The target is pyridoxamine 5'-phosphate oxidase from Actinomycetes, an enzyme that helps make the active form of vitamin B6; the chain used here may be only one domain of it.

Target sequence: MAEPPRPLKQRKTDALGRLETDKDLWIASGAAGGMATLVPLSFWWDGNRLFVATVRSNPTARNVDESATARVVLGHTRDVVLIDVDVVRLSSAEATERCAAQYAKKCGWDPLESSGYAFFQLTPSWIESWRELNEHADRKIMADGKWLV

The binder is a 92-residue minibinder, and two of its helices, the first and the third, face the target.

Starting binder sequence: MSKKEKIKKEVAEVNAKYVRKLRSELEKIAKESKNPEEAIEKAKKLVKKIYKEVVKEIKTNLKVSKKKAKKLAKNFKSFQDAYLEDFIEDVQ

In silico complex, binder last:
Amino acid sequence: MAEPPRPLKQRKTDALGRLETDKDLWIASGAAGGMATLVPLSFWWDGNRLFVATVRSNPTARNVDESATARVVLGHTRDVVLIDVDVVRLSSAEATERCAAQYAKKCGWDPLESSGYAFFQLTPSWIESWRELNEHADRKIMADGKWLV
Amino acid sequence: MSKKEKIKKEVAEVNAKYVRKLRSELEKIAKESKNPEEAIEKAKKLVKKIYKEVVKEIKTNLKVSKKKAKKLAKNFKSFQDAYLEDFIEDVQ
């Protein structure tokens, strides 16, 4: 028997918990006329934004530079947190100021010490959260960059 | 489509256009320059030129003030600064 749907406030609490504790996310990106790319990346959450690092010449980096947007997923197929993000590439100075030390502490490696990596800042604009199908109708917990609960 | 959505779409289209232009022109600079110092000087001039073009296109297409156009170009400015840094590292 399926559990009752979580209240939206609990879904926000659970989504914030994943942002604090999960180490990896899936990120989907695409450029006009190209095939979508879906890859795992490690991330750090500063309370407002996510920060990821990847090789600056790979398809994900090239896609998000051009589109300035992406979609990320935390959790599992039965515990979904889906986030639309605005994306910007950070200079090494911006990354040092905003995220690099905390990313390295959380994720166990420092991309700024690796050749060819760049950091990207991901700002949530839309968040959905659901576990079972009975949560899907009311899945929205952030719109237009604002929490709805 | 709301006014906010139309602005976001136009800014995204300008962003994509000039990201492609910047890539293409920086690749050409890397191939054609005699040495890293020449490549870097040309890249810095290019970045300044492209930023002015982005601001002008946003201003014209959305019929906004120059100040508003610069605000709307903030993310592109951040991208091109980071991309120039990466270019400088790569040509040396």

The structures and the binding effects described here all come from computation; none has been measured.

The site on the target is strongly charged. Asp65, Glu66 and Glu94 carry negative charge, while Arg56, Arg62 and Arg89 carry positive charge. Val64, Val88, Leu90 and Ala68 add small greasy patches, and some backbone is open to hydrogen bonds. In the starting model, binder helix 1 runs along target Arg62, Asp65 and Glu66, with Asn15, Ala16, Val19, Arg20 and Arg23 in contact. Binder helix 3 covers Asp65, Arg89 and Arg56 with Phe79, Ala82, Tyr83, Asp86, Glu89 and Asp90.

Step 1 makes two replacements in binder helix 3, Asn75Ala and Asp86Leu. Together they are predicted to be strongly deleterious, and the starting design remains the best design so far. Asn75 only grazes target Val88, but Asp86 forms salt bridges with target Arg56 and Arg89. Leucine has no charge to offer those arginines, which probably matters here. The model does not place this variant reliably, so its new contacts cannot be read.

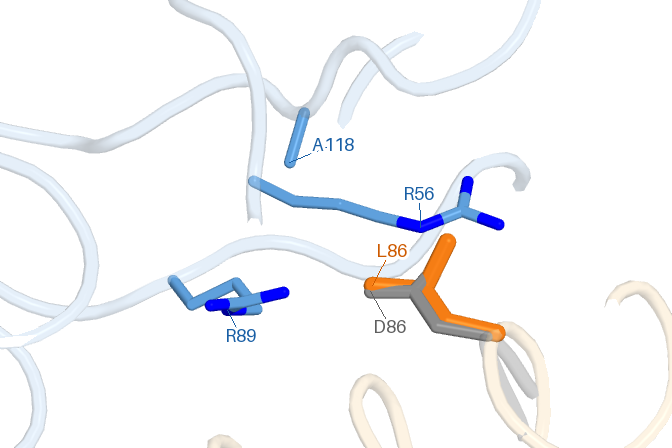
Close-up of binder Asp86Leu laid onto the earlier design's pose, with the old side chain in gray, the new one in orange, and target Arg56, Arg89 and Ala118 in blue. Only one of the repeated predictions is pictured each time, with dashes for its possible hydrogen bonds; the text goes by what most predictions agree on, which may be fewer bonds.

Step 2 pairs Arg20Met in helix 1 with Asp90Leu in helix 3. The pair is predicted to destabilize the complex severely, so the starting design is kept. Arg20 lies against target Glu66 and forms a salt bridge with it; Asp90 does the same kind of work with target Arg56. Both replacements swap a charge for a neutral, greasy side chain, a likely reason for the loss, though no dependable pose exists to show it.

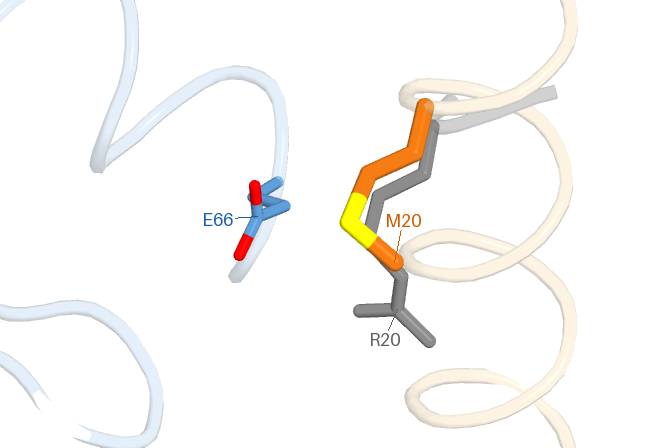
Close-up of binder Arg20Met, with target Glu66 in blue.

Step 3 brings Tyr83Arg and Glu89Arg, both in helix 3. Predicted binding is far weaker, and the best design so far is unchanged. Tyr83 rests against target Arg89, and Glu89 forms a salt bridge with target Arg56. Two new positive charges near target arginines should cause repulsion, which would fit the result, but the variant's own pose is too uncertain to confirm it.

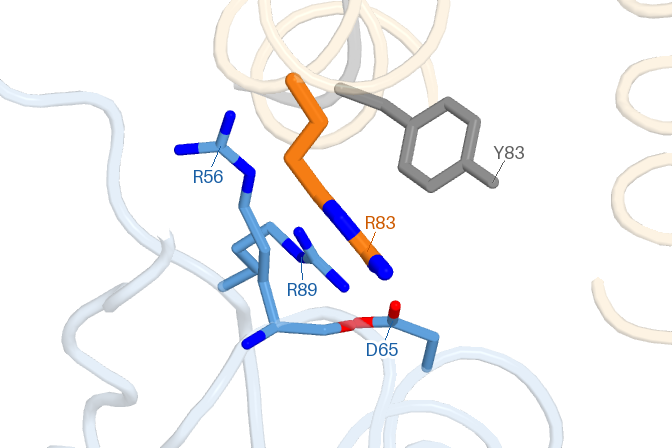
Close-up of binder Tyr83Arg laid onto the earlier design's pose, with target Arg56, Asp65 and Arg89 in blue.

Step 4 combines Asn15Asp in helix 1 with Tyr83Ala in helix 3. This is computed to be highly unfavorable, and the starting design stays in place. The Asn15 side chain hydrogen-bonds to the backbone of target Asp65 and Glu66. Aspartate puts a negative charge beside those two acidic residues, while alanine removes the ring of Tyr83. Either change could hurt; the pair does not separate them, and the model settles on no trustworthy arrangement.

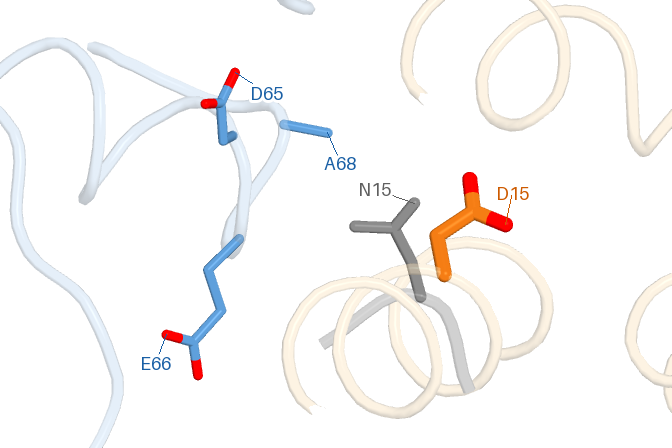
Close-up of binder Asn15Asp, with target Asp65, Glu66 and Ala68 in blue.

Step 5 tries Arg23Tyr in helix 1 together with Phe79Ile in helix 3. The combination is predicted to be deleterious, by a clear but not extreme margin, and is not carried forward. Arg23 has a salt bridge with target Glu66 and a hydrogen bond to the backbone of target Arg62. Tyr23 still touches and hydrogen-bonds Arg62 but loses the salt bridge, a plausible cost. Ile79 keeps the contact with target Asp65, and Tyr83 gains a hydrogen bond to that same residue.

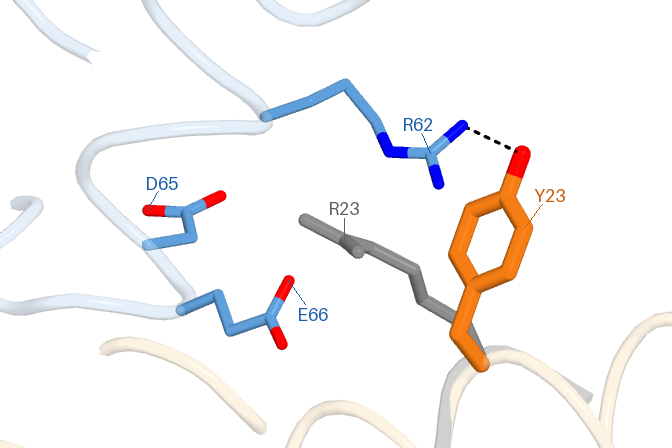
Close-up of binder Arg23Tyr, with target Arg62, Asp65 and Glu66 in blue.

Step 6 joins Asn15Arg in helix 1 to the same Phe79Ile. Predicted binding is much stronger, and this variant becomes the best design so far. Arg15 keeps a hydrogen bond to the backbone of target Asp65 and now reaches target Ala68. Ile79 touches Asp65 and Arg89, and Tyr83 hydrogen-bonds to Asp65, while Ala82 gives up its contacts with target Leu90 and Ser91. A long positive side chain suits this acidic stretch, a likely part of the gain, though the two replacements are not tested apart.

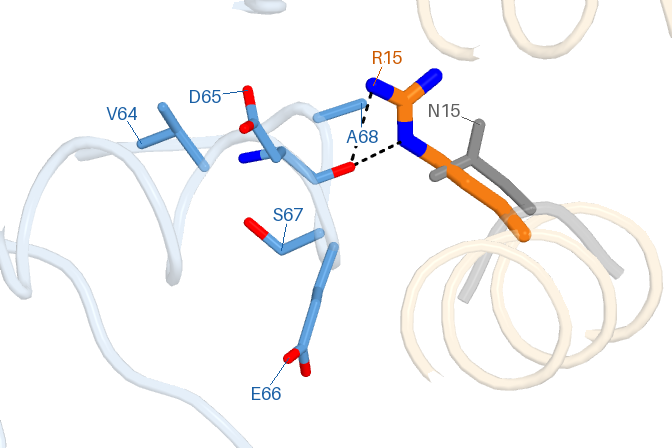
Close-up of binder Asn15Arg, with target Val64, Asp65, Glu66, Ser67 and Ala68 in blue.

Step 7 alters two neighbors in helix 1, Arg15Lys and Ala16Arg. They are predicted to be severely damaging, and the design from step 6 stands. Ala16 sits snugly against target Glu66, so a much larger arginine may not fit there, even with a favorable charge. Lysine keeps the charge at position 15 but is a different shape from arginine. With no reliable pose, neither replacement can be singled out.

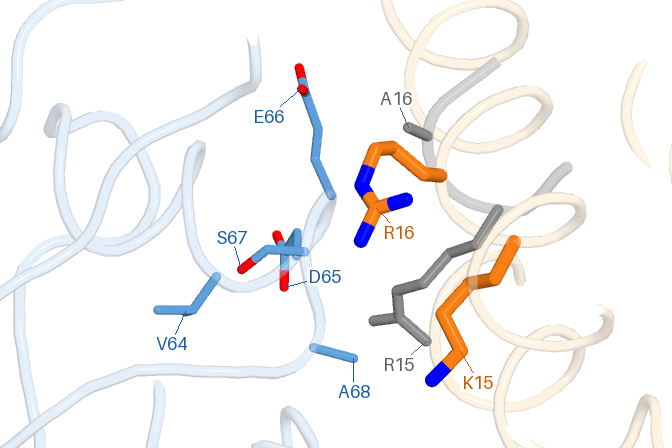
Close-up of binder Arg15Lys and Ala16Arg, with target Val64, Asp65, Glu66, Ser67 and Ala68 in blue.

Step 8 sets Arg15Tyr beside Glu89Lys. The result is computed to be very unfavorable, and the best design so far does not change. Tyrosine lacks the positive charge that Arg15 brings to the acidic stretch, and Lys89 places a positive charge near target Arg56, which Glu89 only brushes in the current model. Both are reasonable suspects, but the contacts of the variant remain unresolved.

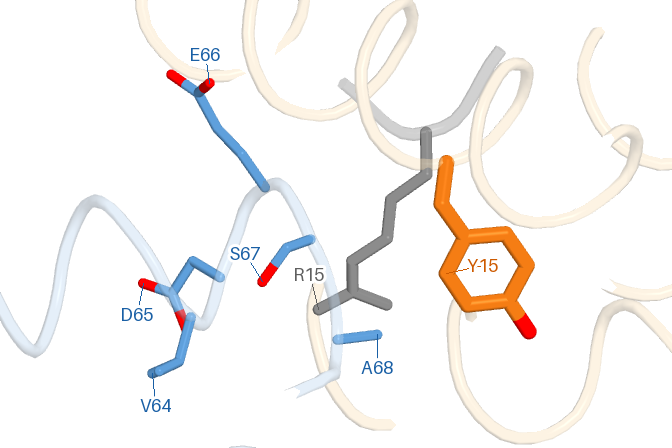
Close-up of binder Arg15Tyr, with target Val64, Asp65, Glu66, Ser67 and Ala68 in blue.

Step 9 introduces Ser78Tyr and Asp86Gly in helix 3. It is predicted to destabilize the complex strongly, so the step 6 design is retained. Tyr78 gains a good deal: it lies against target Val88, Glu94 and Arg98 and hydrogen-bonds to Arg98. Gly86, however, has no side chain to form salt bridges with target Arg56 and Arg89, leaving only a hydrogen bond from its own backbone to Arg56. Ile79 also loses its contacts. The missing salt bridges probably outweigh what Tyr78 adds.

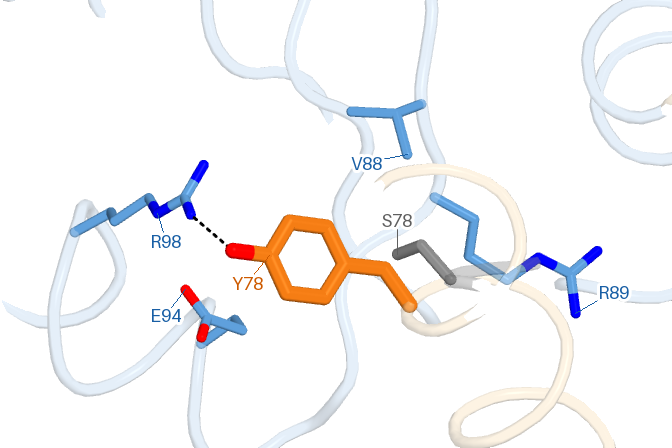
Close-up of binder Ser78Tyr, with target Val88, Arg89, Glu94 and Arg98 in blue.

Step 10 carries Arg15Lys and Ile79Thr. Predicted binding is far weaker, and the step 6 design is still the one to beat. Lys15 keeps the hydrogen bond to the backbone of target Asp65 but no longer reaches Ala68; Thr79 keeps Asp65 but loses Arg89. Smaller, less greasy threonine may cover the site less well. Asn75 gains contacts at target Val87 and Val88, so the lost contacts only partly explain so large a drop.

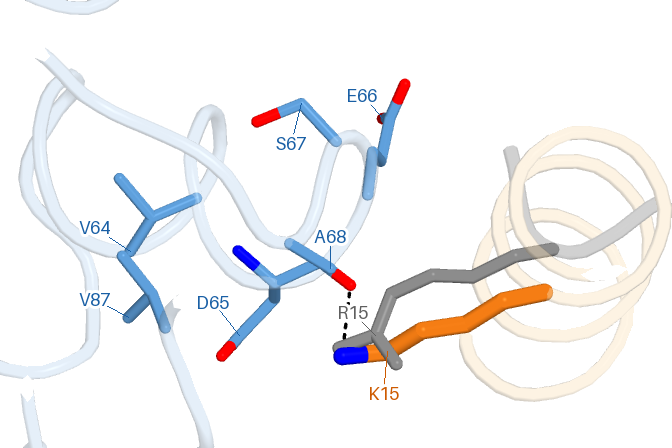
Close-up of binder Arg15Lys, with target Val64, Asp65, Glu66, Ser67, Ala68 and Val87 in blue.

Step 11 has Arg20Gln in helix 1 and Glu85Ser in helix 3. The pair is predicted to be neutral, and the best design so far is kept. Gln20 trades the salt bridge with target Glu66 for a hydrogen bond and stays in touch with it. Ser85 drops the hydrogen bond Glu85 made to target Ser92. A polar side chain that still bonds to Glu66 may be enough at position 20.

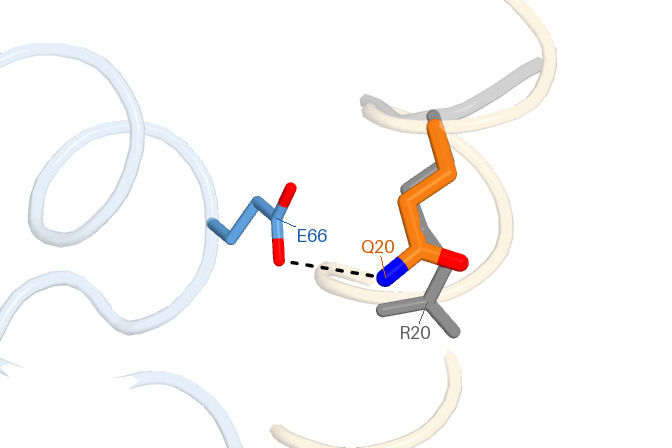
Close-up of binder Arg20Gln, with target Glu66 in blue.

Step 12 places Tyr83Gln and Glu89Asn in helix 3. They are predicted to be heavily damaging, and the step 6 design remains. Tyr83 lies against target Asp65 and hydrogen-bonds to it; Gln83 merely skims Asp65 and Arg89. Asn89 has no lasting contact and no charge for nearby Arg56. Loss of the aromatic ring is a likely contributor, though the two effects cannot be divided.

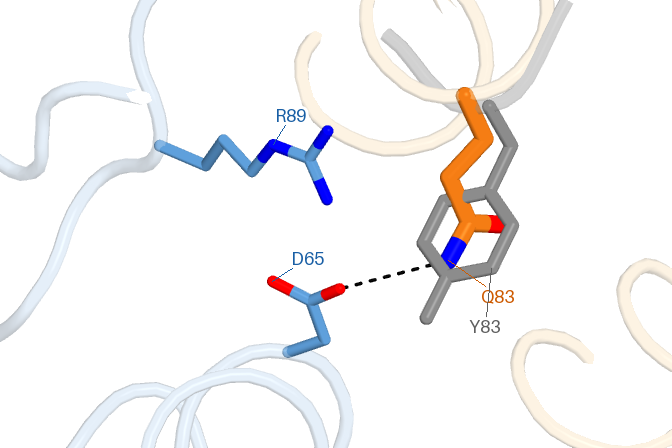
Close-up of binder Tyr83Gln, with target Asp65 and Arg89 in blue.

Step 13 unites Arg15Lys with Asp86Tyr. The outcome is predicted to be strongly deleterious, with nothing carried forward. Tyrosine is large and uncharged, so it cannot replace the salt bridges from Asp86 to target Arg56 and Arg89, which may account for much of the loss. The variant's pose is again too doubtful to interpret.

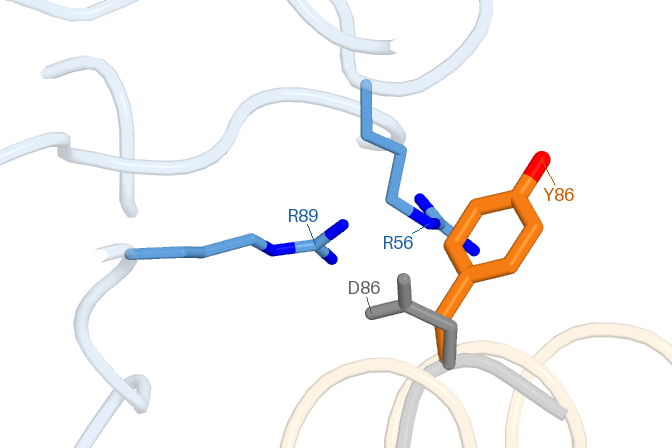
Close-up of binder Asp86Tyr laid onto the earlier design's pose, with target Arg56 and Arg89 in blue.

Step 14 applies Ser78Arg and Glu85Asp in helix 3. The pair is predicted to be advantageous, a plain gain, and the variant becomes the best design so far. Ser78 hardly meets the target, whereas Arg78 forms a salt bridge with target Glu94 and hydrogen-bonds to the backbone of Arg89. Asp85 loses the hydrogen bond to target Ser92. The new pairing of opposite charges probably helps, but Asp85 is not tested without it.

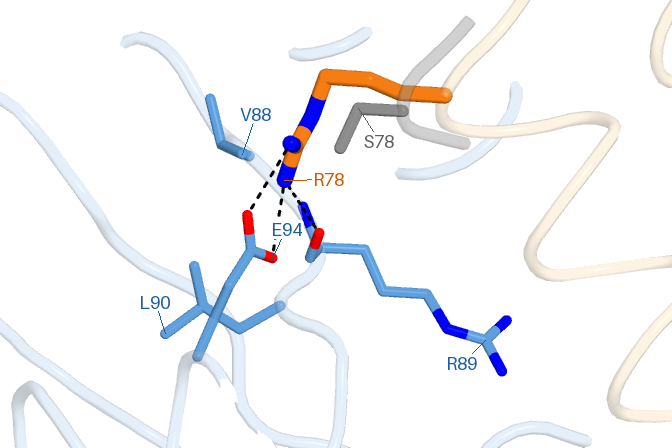
Close-up of binder Ser78Arg, with target Val88, Arg89, Leu90 and Glu94 in blue.

Step 15 tests Arg23Gln with Glu89Ile. It is computed to be markedly unfavorable, and the step 14 design keeps its place. Gln23 just grazes target Arg62, losing the salt bridge with Glu66 and the hydrogen bond to the Arg62 backbone. Ile89 gives up the salt bridge with target Arg56. Two charged partnerships vanish together, a likely cause of the loss.

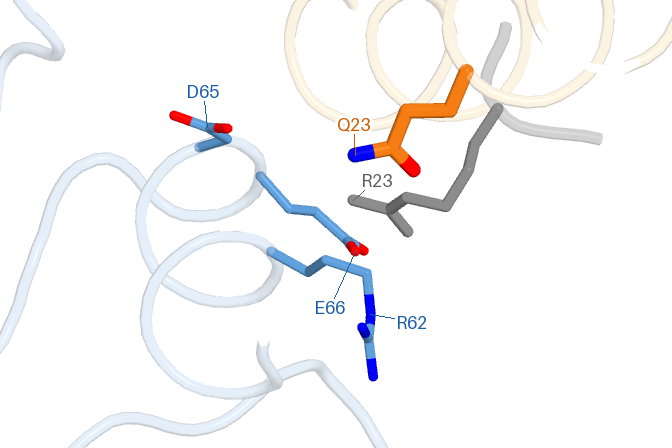
Close-up of binder Arg23Gln, with target Arg62, Asp65 and Glu66 in blue.

The best design overall is therefore the one from step 14, which carries Asn15Arg, Ser78Arg, Phe79Ile and Glu85Asp and is predicted to bind far more strongly than the start.

Final binder sequence: MSKKEKIKKEVAEVRAKYVRKLRSELEKIAKESKNPEEAIEKAKKLVKKIYKEVVKEIKTNLKVSKKKAKKLAKNFKRIQDAYLDDFIEDVQ

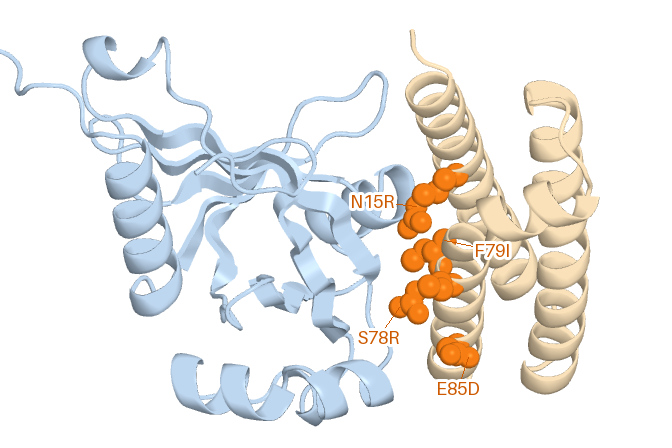
The whole final complex, with the target in pale blue, the binder in pale orange, and the side chains that differ from the start as orange spheres.

What the predictions favor is a binder whose charges mirror those of the target. Along helix 1, position 15 favors arginine: aspartate, tyrosine and lysine all appear in losing pairs. Position 16 seems to want something small. Position 20 needs a polar partner for target Glu66, with glutamine tolerated and methionine in a losing pair. Position 23 favors arginine over tyrosine or glutamine.

Along helix 3, positions 86 and 89 call for negative charge facing target Arg56, and at 86 also Arg89; every replacement that removes it sits in a losing pair. Asp90 probably plays the same part, on the evidence of one pair. Position 83 favors tyrosine, position 79 accepts isoleucine, and position 78 favors arginine near target Glu94. Position 85 looks forgiving.

The things to avoid are positive charge near target Arg56, negative charge beside Asp65 and Glu66, and neutral side chains where a salt bridge stands. Since every step changes two residues at once, these remain well-supported leanings, not isolated effects.